Nanobody edits at a helical surface of a putative pre-16S rRNA nuclease

The surface covered by the nanobody was mainly one helical face of a bacterial putative pre-16S rRNA nuclease, where leucine and isoleucine side chains lay among charged ones, with strand and loop residues along its edge. All structures and binding effects described here were predicted by computation, and none was measured in the laboratory.

Target sequence: MKTYLGIDYGKSKIGLAKGTDETRVATPMRILENNEKAIKLLDEIVDINEIDEIVVGYPLSLSGEVGPQAREVDAFIEEVAQAIDKPVNKQDERFSSRSAVSKGDDDASAAALILQTYLERISNN

Starting nanobody sequence: QLQLVESGGGLVQAGGSMRLSCAASRNIDIYLMGWHRQAPGKQRELVAKILDDSTRYADSVKGRFTISRDNTKNTVYLQMNSLKVEDTAVYYCAARDTERFERYWGQGTQVTVSS

Computed backbone of the complex, before any changes:
Amino acid sequence: MKTYLGIDYGKSKIGLAKGTDETRVATPMRILENNEKAIKLLDEIVDINEIDEIVVGYPLSLSGEVGPQAREVDAFIEEVAQAIDKPVNKQDERFSSRSAVSKGDDDASAAALILQTYLERISNN
Amino acid sequence: QLQLVESGGGLVQAGGSMRLSCAASRNIDIYLMGWHRQAPGKQRELVAKILDDSTRYADSVKGRFTISRDNTKNTVYLQMNSLKVEDTAVYYCAARDTERFERYWGQGTQVTVSS
Repeated sequence: MKTYLGIDYGKSKIGLAKGTDETRVATPMRILENNEKAIKLLDEIVDINEIDEIVVGYPLSLSGEVGPQAREVDAFIEEVAQAIDKPVNKQDERFSSRSAVSKGDDDASAAALILQTYLERISNN
Repeated sequence: QLQLVESGGGLVQAGGSMRLSCAASRNIDIYLMGWHRQAPGKQRELVAKILDDSTRYADSVKGRFTISRDNTKNTVYLQMNSLKVEDTAVYYCAARDTERFERYWGQGTQVTVSS
């Protein structure tokens, strides 16, 4: 059984979700402020939740091009890779999450949809 | 500055139970809270930690110890059951600020488990 952390990266906030390949259900977990301390807090969250792999939503344009948002996510992924010794996987967001966003839990719910899509994908051999 | 005050330590027979408390001088919502211990001649080691609803335990205490928190009382607890002589140590409450990442320690409370 592996435990996964789903991440919806945003300029001001970072949404988190947790799930396993055993249950294959992603659950919203937490919203972080996106500041210079976010990576250290993420490391603590990875440790206390015994996360094996990280999944980050990747916001390609509808045409599949890498735009400014995707480049910000690439920079974030690089920071994660340098600070946290866990595999980081990208999950294409073009076909997920945005329709389910609600007030107050938007980023954590988005993270859950990202992770849910990923878990369903890897469960199909 | 966050101040942490432990209480509840003392002498207990092996197989017994004991509950430690850690009172914080302010709201603990943003803190990763934990218990560490240091036995004579040994390095300080993590016993248990808690952040929101997530908990993690050292393997040596799993199933015997339970960490919990009451944010309305700014207090963290360590319930210690099935105590062993090897659990004899000074127990320290610890907090890590999840916004500034400063770490705070209590003064420690002695737990002595007699055979």

Residues were numbered sequentially along each chain, not by an antibody scheme. In the starting model, the nanobody's Lys49, Ser54 and Arg56 in CDR2 gathered around target Ile48, while its Asp52 formed a salt bridge with target Arg30. Leu32 in CDR1 and Arg96 in CDR3 met target Glu44, and Thr98 and Phe101 in CDR3 covered target Leu41. Each step edited the nanobody, beginning from the best design so far.

The first step put leucine in place of Arg100 in CDR3, and predicted affinity was essentially unchanged. Arginine had only grazed target Lys37, whereas leucine made a backbone hydrogen bond to it. The new bond brought no evident benefit, and the starting design was retained.

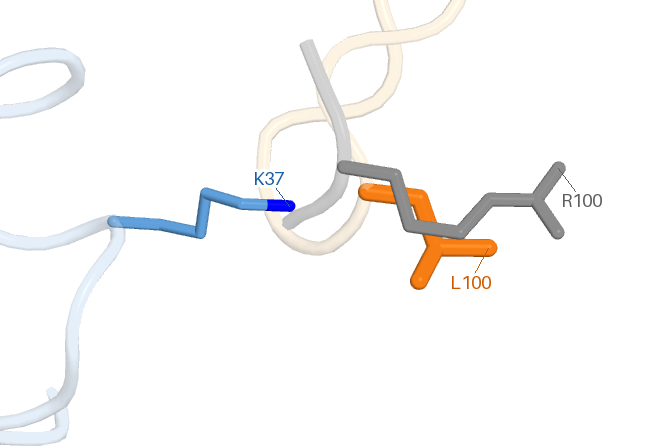
Leucine (orange) in place of Arg100 (gray), with target Lys37 in blue. These views use one predicted model apiece and draw its polar contacts as dashes; the text goes by what most predictions agree on, which may be fewer bonds.

With threonine in place of Arg100, predicted affinity rose, and this became the best design so far. Like arginine, threonine made only marginal contact with target Lys37. Removing a positive charge near a lysine could have helped, but leucine had removed it too, so the contacts did not explain the gain.

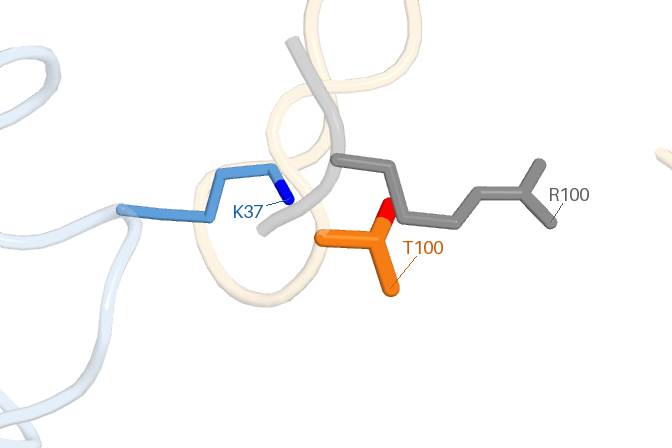
Threonine in place of Arg100, beside target Lys37.

The next step combined asparagine in place of Thr55 in CDR2 with glutamate in place of Thr100. The pair underperformed in silico and was dropped. Position 55 stayed at the fringe of target Ile48. Glu100 gained a salt bridge with target Lys37, but binder Phe101 lost a contact it had been making with target Glu44. An added charge pair was thus no guarantee of improvement, although neither edit could be blamed individually.

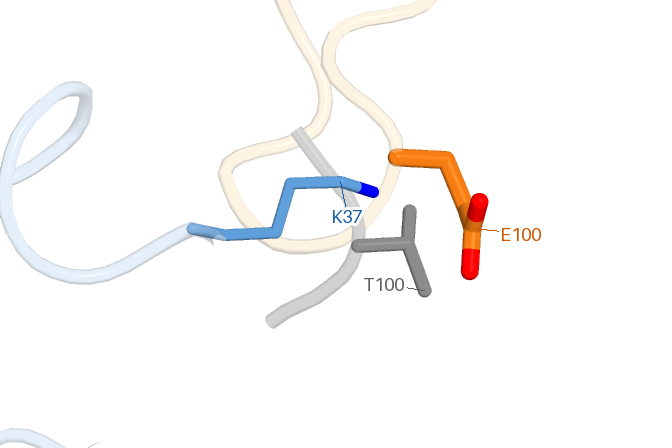
Glutamate in place of Thr100, beside target Lys37.

Lysine in place of Arg56 in CDR2, together with leucine in place of Arg96 in CDR3, raised predicted affinity, and both edits were carried forward. Lysine preserved the salt bridge with target Asp47 and still lay against Asp47, Ile48 and Glu50. Leucine exchanged a salt bridge with target Glu44 for simple packing against it. Elsewhere, binder Leu51 drew back from target Arg30, and binder Phe101 from target Glu44. Exposed salt bridges often contribute little because both partners must shed water, which may have made this one dispensable, but the gain could not be assigned to either edit alone.

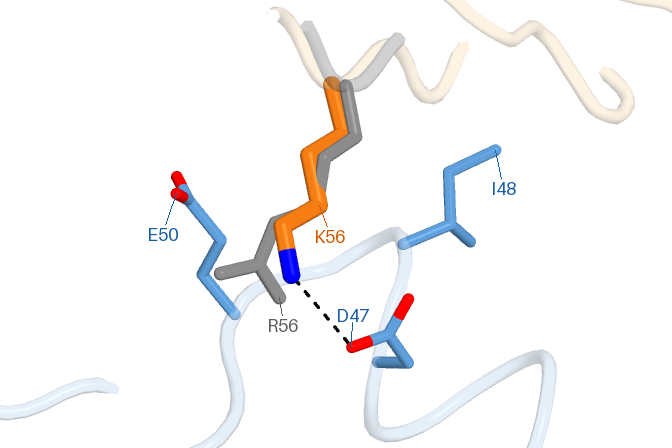
Lysine in place of Arg56, with target Asp47, Ile48 and Glu50.

Asparagine in place of Ser54 in CDR2 gave lower predicted affinity and was not kept. Serine had rested against target Ile48 and hydrogen-bonded to target Asn49. Asparagine did both and also pressed against Asn49. Since no contact was lost, the cause was unclear, though the larger side chain may have fitted less comfortably at this end of the helix.

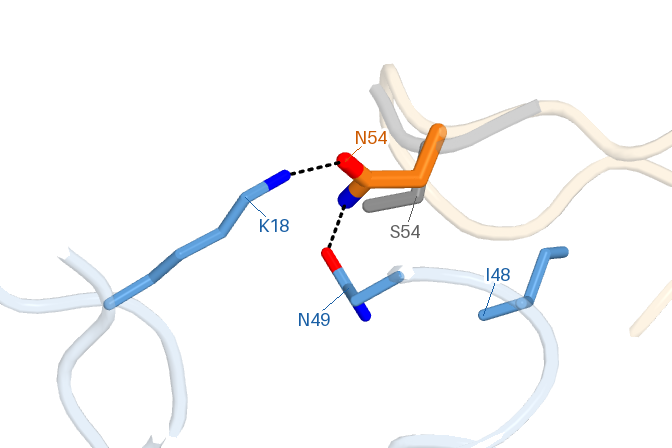
Asparagine in place of Ser54, with target Lys18, Ile48 and Asn49.

In CDR3, aspartate in place of Glu99 was paired with aspartate in place of Phe101. Predicted affinity fell sharply, and the pair was discarded. Position 99 only brushed target Lys37 with either side chain. The phenylalanine ring had spanned target Lys37, Lys40 and Leu41, whereas Asp101 reached only Lys40, forming a salt bridge. Lost nonpolar coverage was a plausible cause, though this step did not separate the edits.

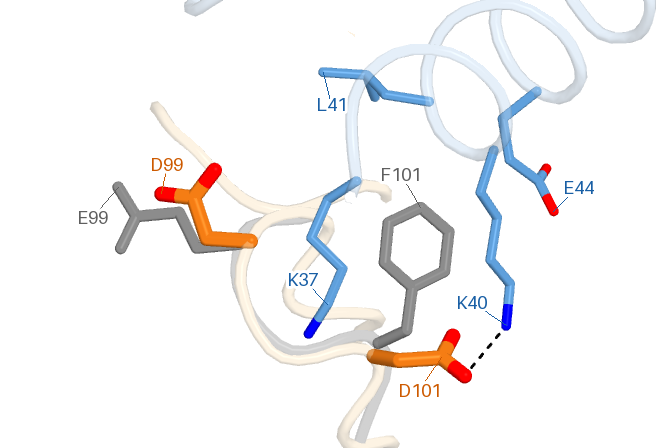
Aspartates in place of Phe101 and Glu99, with target Lys37, Lys40, Leu41 and Glu44.

A CDR2 variant with threonine in place of Ile50 and arginine in place of Ser54 underperformed by a wide margin in silico and was set aside. Position 50 remained peripheral to target Ile48, while binder Leu51 gained contact with that residue. Arg54 lay against target Ile48 and Asn49, but lacked serine's hydrogen bond and brought a positive charge close to target Lys18. Both effects may have hurt, and a cost from Thr50 could not be excluded.

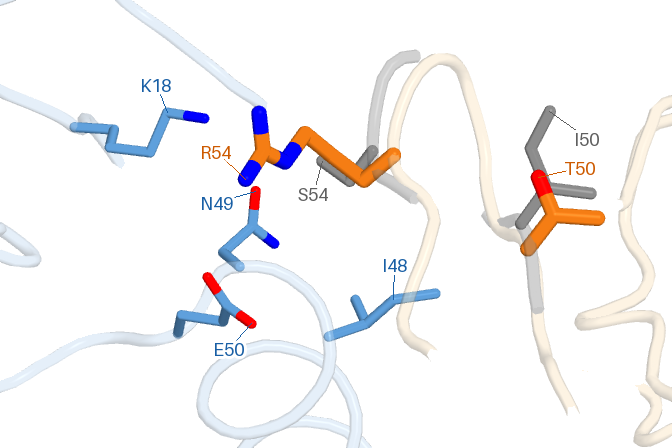
Arginine in place of Ser54 and threonine in place of Ile50, with target Lys18, Ile48, Asn49 and Glu50.

With phenylalanine in place of Ser54 and isoleucine in place of Thr55, predicted affinity was far lower, and neither edit was kept. The variant could not be placed reliably on the target, so its contacts were unknown. Phenylalanine's side chain could not have supplied serine's hydrogen bond to target Asn49, and its bulk may have been hard to accommodate. Thr55 had only skimmed target Ile48, but its share in the loss remained unresolved.

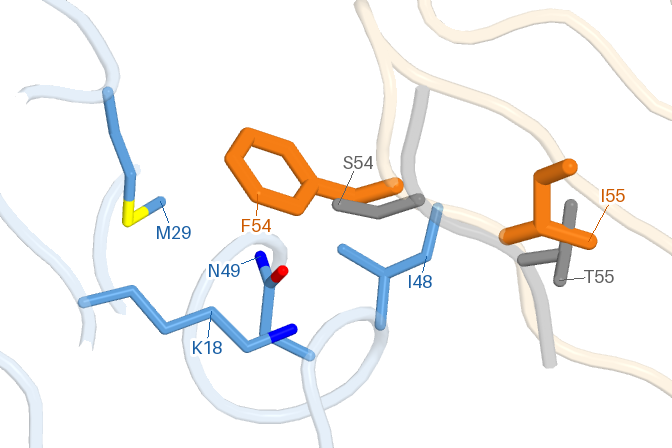
Phenylalanine in place of Ser54 and isoleucine in place of Thr55, with target Lys18, Met29, Ile48 and Asn49.

Tyrosine in place of Leu51 in CDR2 lowered predicted affinity, so leucine stayed. Leucine had made glancing contact with target Arg30, Ile45 and Ile48, while tyrosine leaned on Arg30 and hydrogen-bonded to it. Binder Leu32 also shifted from target Glu44 to Ile48. These contacts offered no clear reason for the decline.

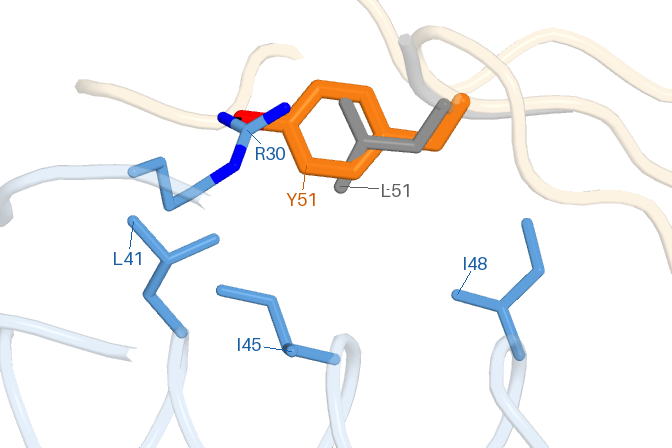
Tyrosine in place of Leu51, with target Arg30, Leu41, Ile45 and Ile48.

The following step introduced tyrosine in place of Leu32 in CDR1 and histidine in place of Lys56. Predicted affinity fell steeply, and both edits were abandoned. No dependable model of the complex emerged. Previously, Leu32 had met target Glu44, and Lys56 had formed a salt bridge with target Asp47. Histidine, shorter and mostly neutral, was unlikely to reproduce that bridge, and tyrosine might have crowded the helix, but both explanations were conjecture.

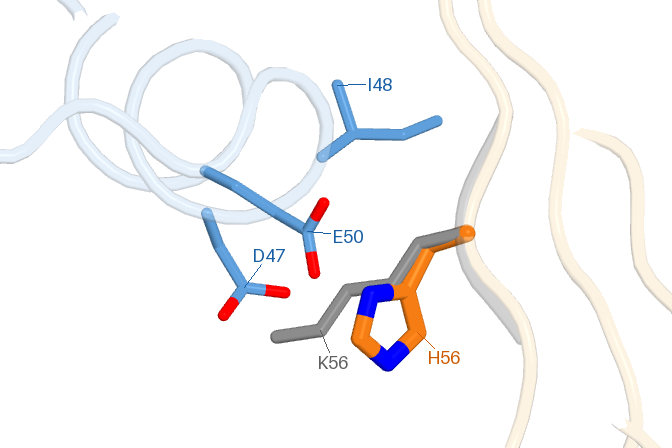
Histidine in place of Lys56, with the variant overlaid on the earlier design's pose near target Asp47, Ile48 and Glu50.

Asparagine in place of Phe101 gave much lower predicted affinity and was rejected. It kept contact with target Lys37 but no longer reached Lys40 or Leu41. Contacts also shifted farther away: binder Leu32 moved from target Glu44 to Ile48, binder Leu51 settled against target Arg30 and Ile48, and binder Lys56 left Ile48. This single edit suggested that a short polar group was a poor match for the surface formed by Leu41 and the hydrocarbon stems of the target's lysines.

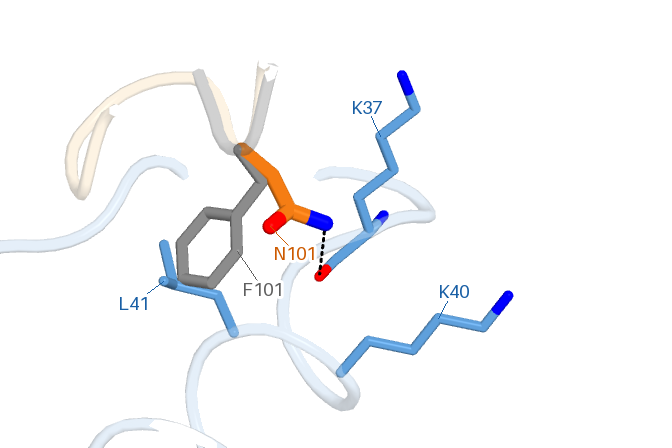
Asparagine in place of Phe101, with the earlier binder overlaid on the new pose near target Lys37, Lys40 and Leu41.

Aspartate in place of Glu99, now tried alone, underperformed in silico and was not adopted. Glutamate had scarcely reached target Lys37, and aspartate gained a backbone hydrogen bond to it, so the contacts did not account for the loss. The decline was smaller than when this edit had accompanied Asp101, implying that Asp101 had added to the earlier penalty.

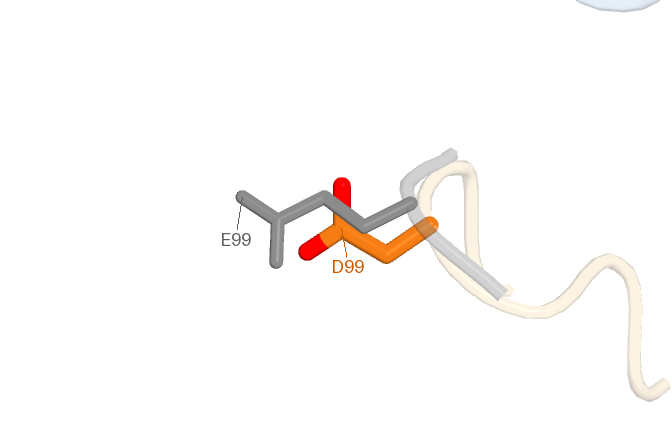
Aspartate in place of Glu99, with no target residue near enough to be drawn.

With tyrosine in place of Phe101, predicted affinity fell, and the best design so far was unchanged. The ring still covered target Lys37, Lys40 and Leu41. Binder Leu51 gained contact with target Arg30, while target Glu44 gained a salt bridge with binder Arg103 and lost contact with binder Leu32. The added hydroxyl may have been unwelcome on a largely nonpolar patch.

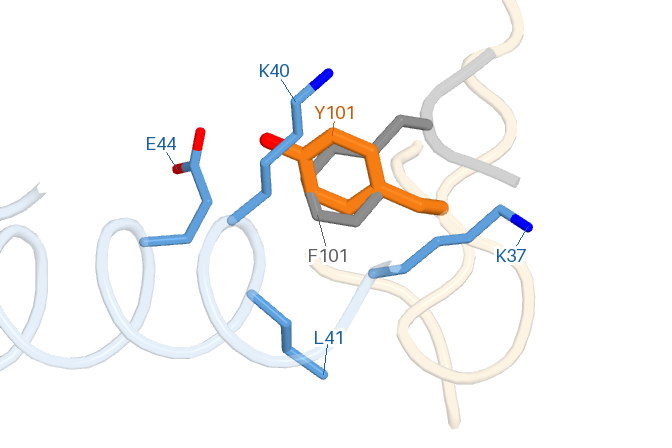
Tyrosine in place of Phe101, with target Lys37, Lys40, Leu41 and Glu44.

Tyrosine in place of Leu32 was then combined with phenylalanine in place of Ser54. Predicted affinity was far lower, and the variant was dropped. Its placement was too uncertain to show what became of the former contacts with target Glu44, Ile48 and Asn49. Each edit had now appeared in different pairs with this result, which was consistent with poor tolerance of large rings, though neither had been isolated.

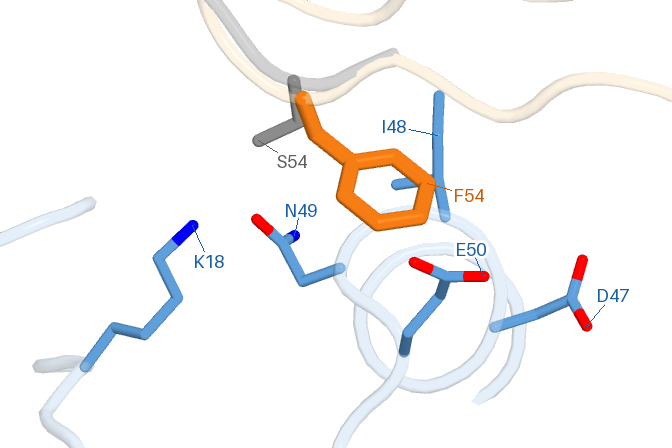
Phenylalanine in place of Ser54, with the variant overlaid on the earlier design's pose near target Lys18, Asp47, Ile48, Asn49 and Glu50.

Methionine in place of Phe101 outperformed the best design so far in silico and was carried forward. It covered target Lys37, Lys40 and Leu41, as the ring had. Binder Leu32 moved from target Glu44 to Ile48, and binder Arg103 formed a salt bridge with Glu44. That bridge had also appeared with Tyr101, so it was not a sufficient explanation. The flexible, nonpolar methionine may have followed the helix surface more closely than a rigid ring.

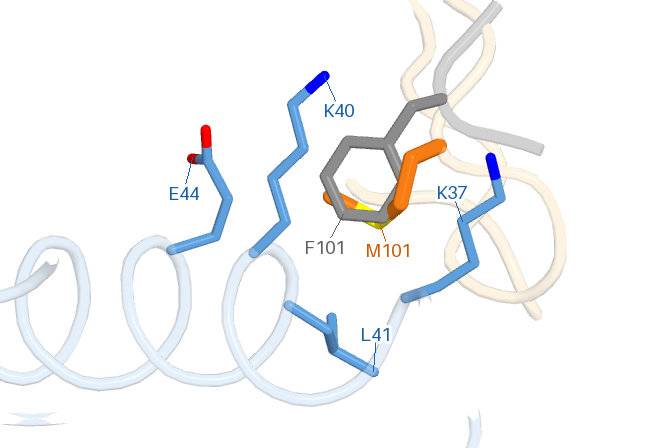
Methionine in place of Phe101, with target Lys37, Lys40, Leu41 and Glu44.

Arginine in place of Ser54, this time by itself, lowered predicted affinity and was discarded. It touched target Asn49 without serine's hydrogen bond, lost contact with target Ile48, and again approached the like charge of target Lys18. Binder Leu51 gained contact with Ile48, and binder Arg103 lost its bridge to target Glu44. Repulsion probably contributed, although greater size was the feature shared by every replacement tried for Ser54.

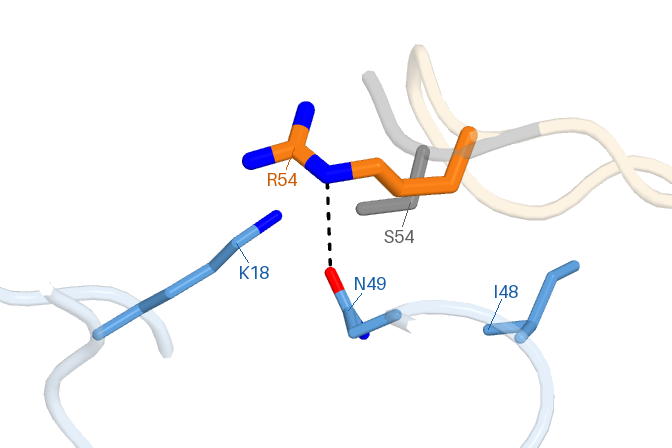
Arginine in place of Ser54, with target Lys18, Ile48 and Asn49.

When arginine was put in place of Thr98 in CDR3, predicted affinity fell sharply, so threonine was retained. Threonine had sat against target Leu41, and the variant yielded no trustworthy binding geometry. A long cationic side chain was plausibly a poor fit over this nonpolar residue, particularly with target Arg30 nearby.

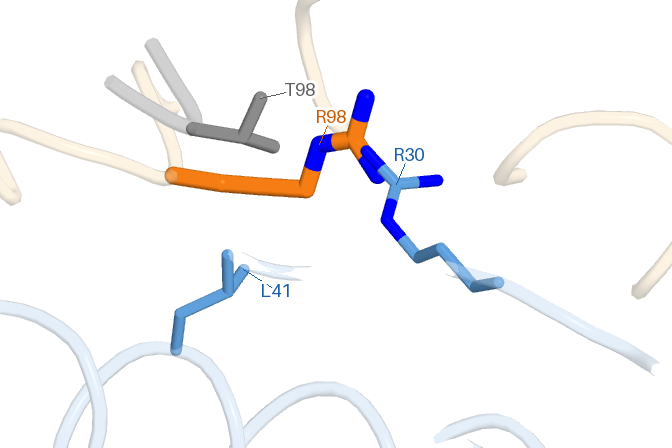
Arginine in place of Thr98, with the variant overlaid on the earlier design's pose near target Arg30 and Leu41.

Leucine in place of Thr55 left predicted affinity about level and was not carried forward. Both side chains only skirted target Ile48, suggesting that extra nonpolar surface had little to engage at this position.

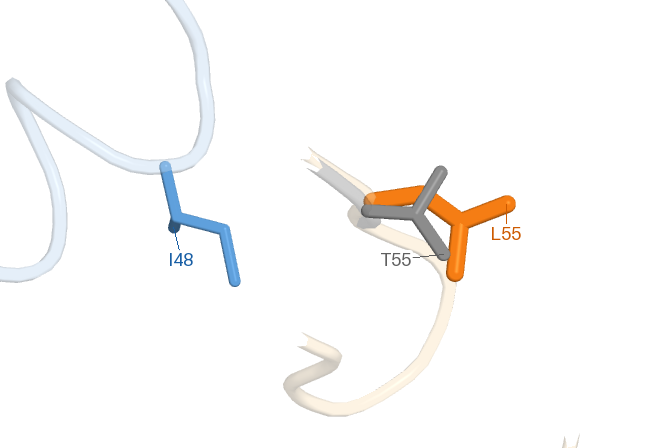
Leucine in place of Thr55, beside target Ile48.

Leucine in place of Met101 underperformed in silico, and methionine stayed. Leucine reached the same target residues, Lys37, Lys40 and Leu41, and binder Leu51 gained contact with target Ile48, so no missing contact explained the result. Nonpolar character alone appeared insufficient, and the branched leucine may have conformed less well than the longer, unbranched methionine.

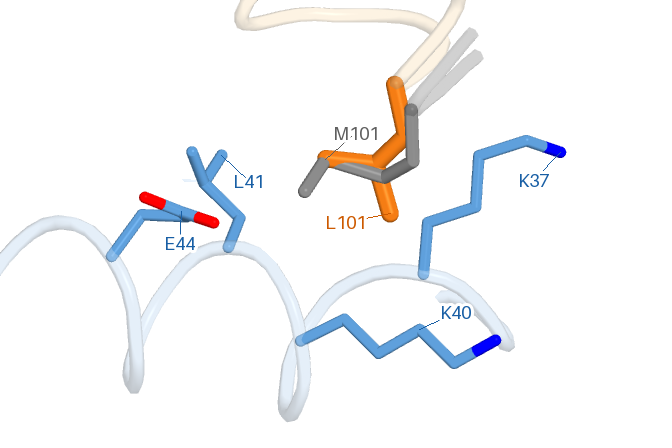
Leucine in place of Met101, with target Lys37, Lys40, Leu41 and Glu44.

The best design overall carried lysine in place of Arg56, leucine in place of Arg96, threonine in place of Arg100 and methionine in place of Phe101. Its predicted affinity was far higher than that of the starting nanobody, and its interface was modelled with confidence.

Final nanobody sequence: QLQLVESGGGLVQAGGSMRLSCAASRNIDIYLMGWHRQAPGKQRELVAKILDDSTKYADSVKGRFTISRDNTKNTVYLQMNSLKVEDTAVYYCAALDTETMERYWGQGTQVTVSS

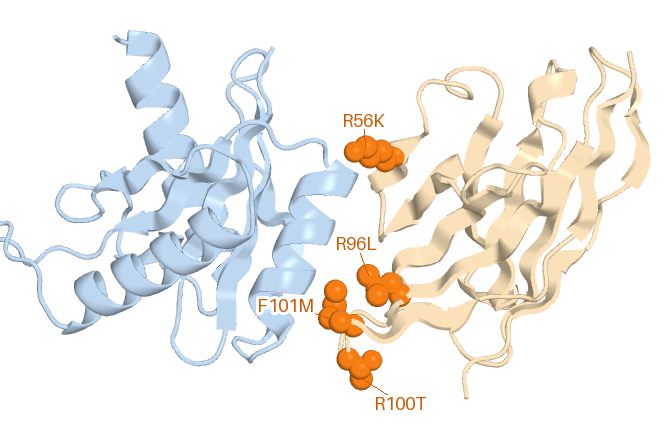
The whole final complex, with the target in pale blue, the nanobody in pale orange and the side chains that differ from the start as orange spheres.

Taken together, the predictions favored a binder that covered the nonpolar parts of the target helix and met the surrounding charges with complementary ones. In CDR3, they favored a flexible nonpolar side chain at position 101, with methionine the best of those tried across target Lys37, Lys40 and Leu41. They also preferred compact Thr98 against target Leu41, with Glu99 and Thr100 at the margin. Binder Leu96 against target Glu44 and binder Lys56 bridging to target Asp47 were favored as a pair. In CDR2, position 54 was best served by a small hydrogen-bonding serine beside target Ile48 and Asn49.

The final model also placed binder Leu32 on target Ile48 and binder Leu51 on target Arg30. Salt bridges joined binder Lys49 to target Glu44 and Asp47, binder Asp52 to target Arg30, and binder Arg103 to target Glu44, although no edit probed these charged positions. The predictions disfavored short polar or acidic side chains at binder position 101, larger or cationic ones at 54, arginine at 98 and tyrosine at 51. They also gave little reason to pursue an extra hydrogen bond or salt bridge for its own sake, especially at the expense of nonpolar coverage.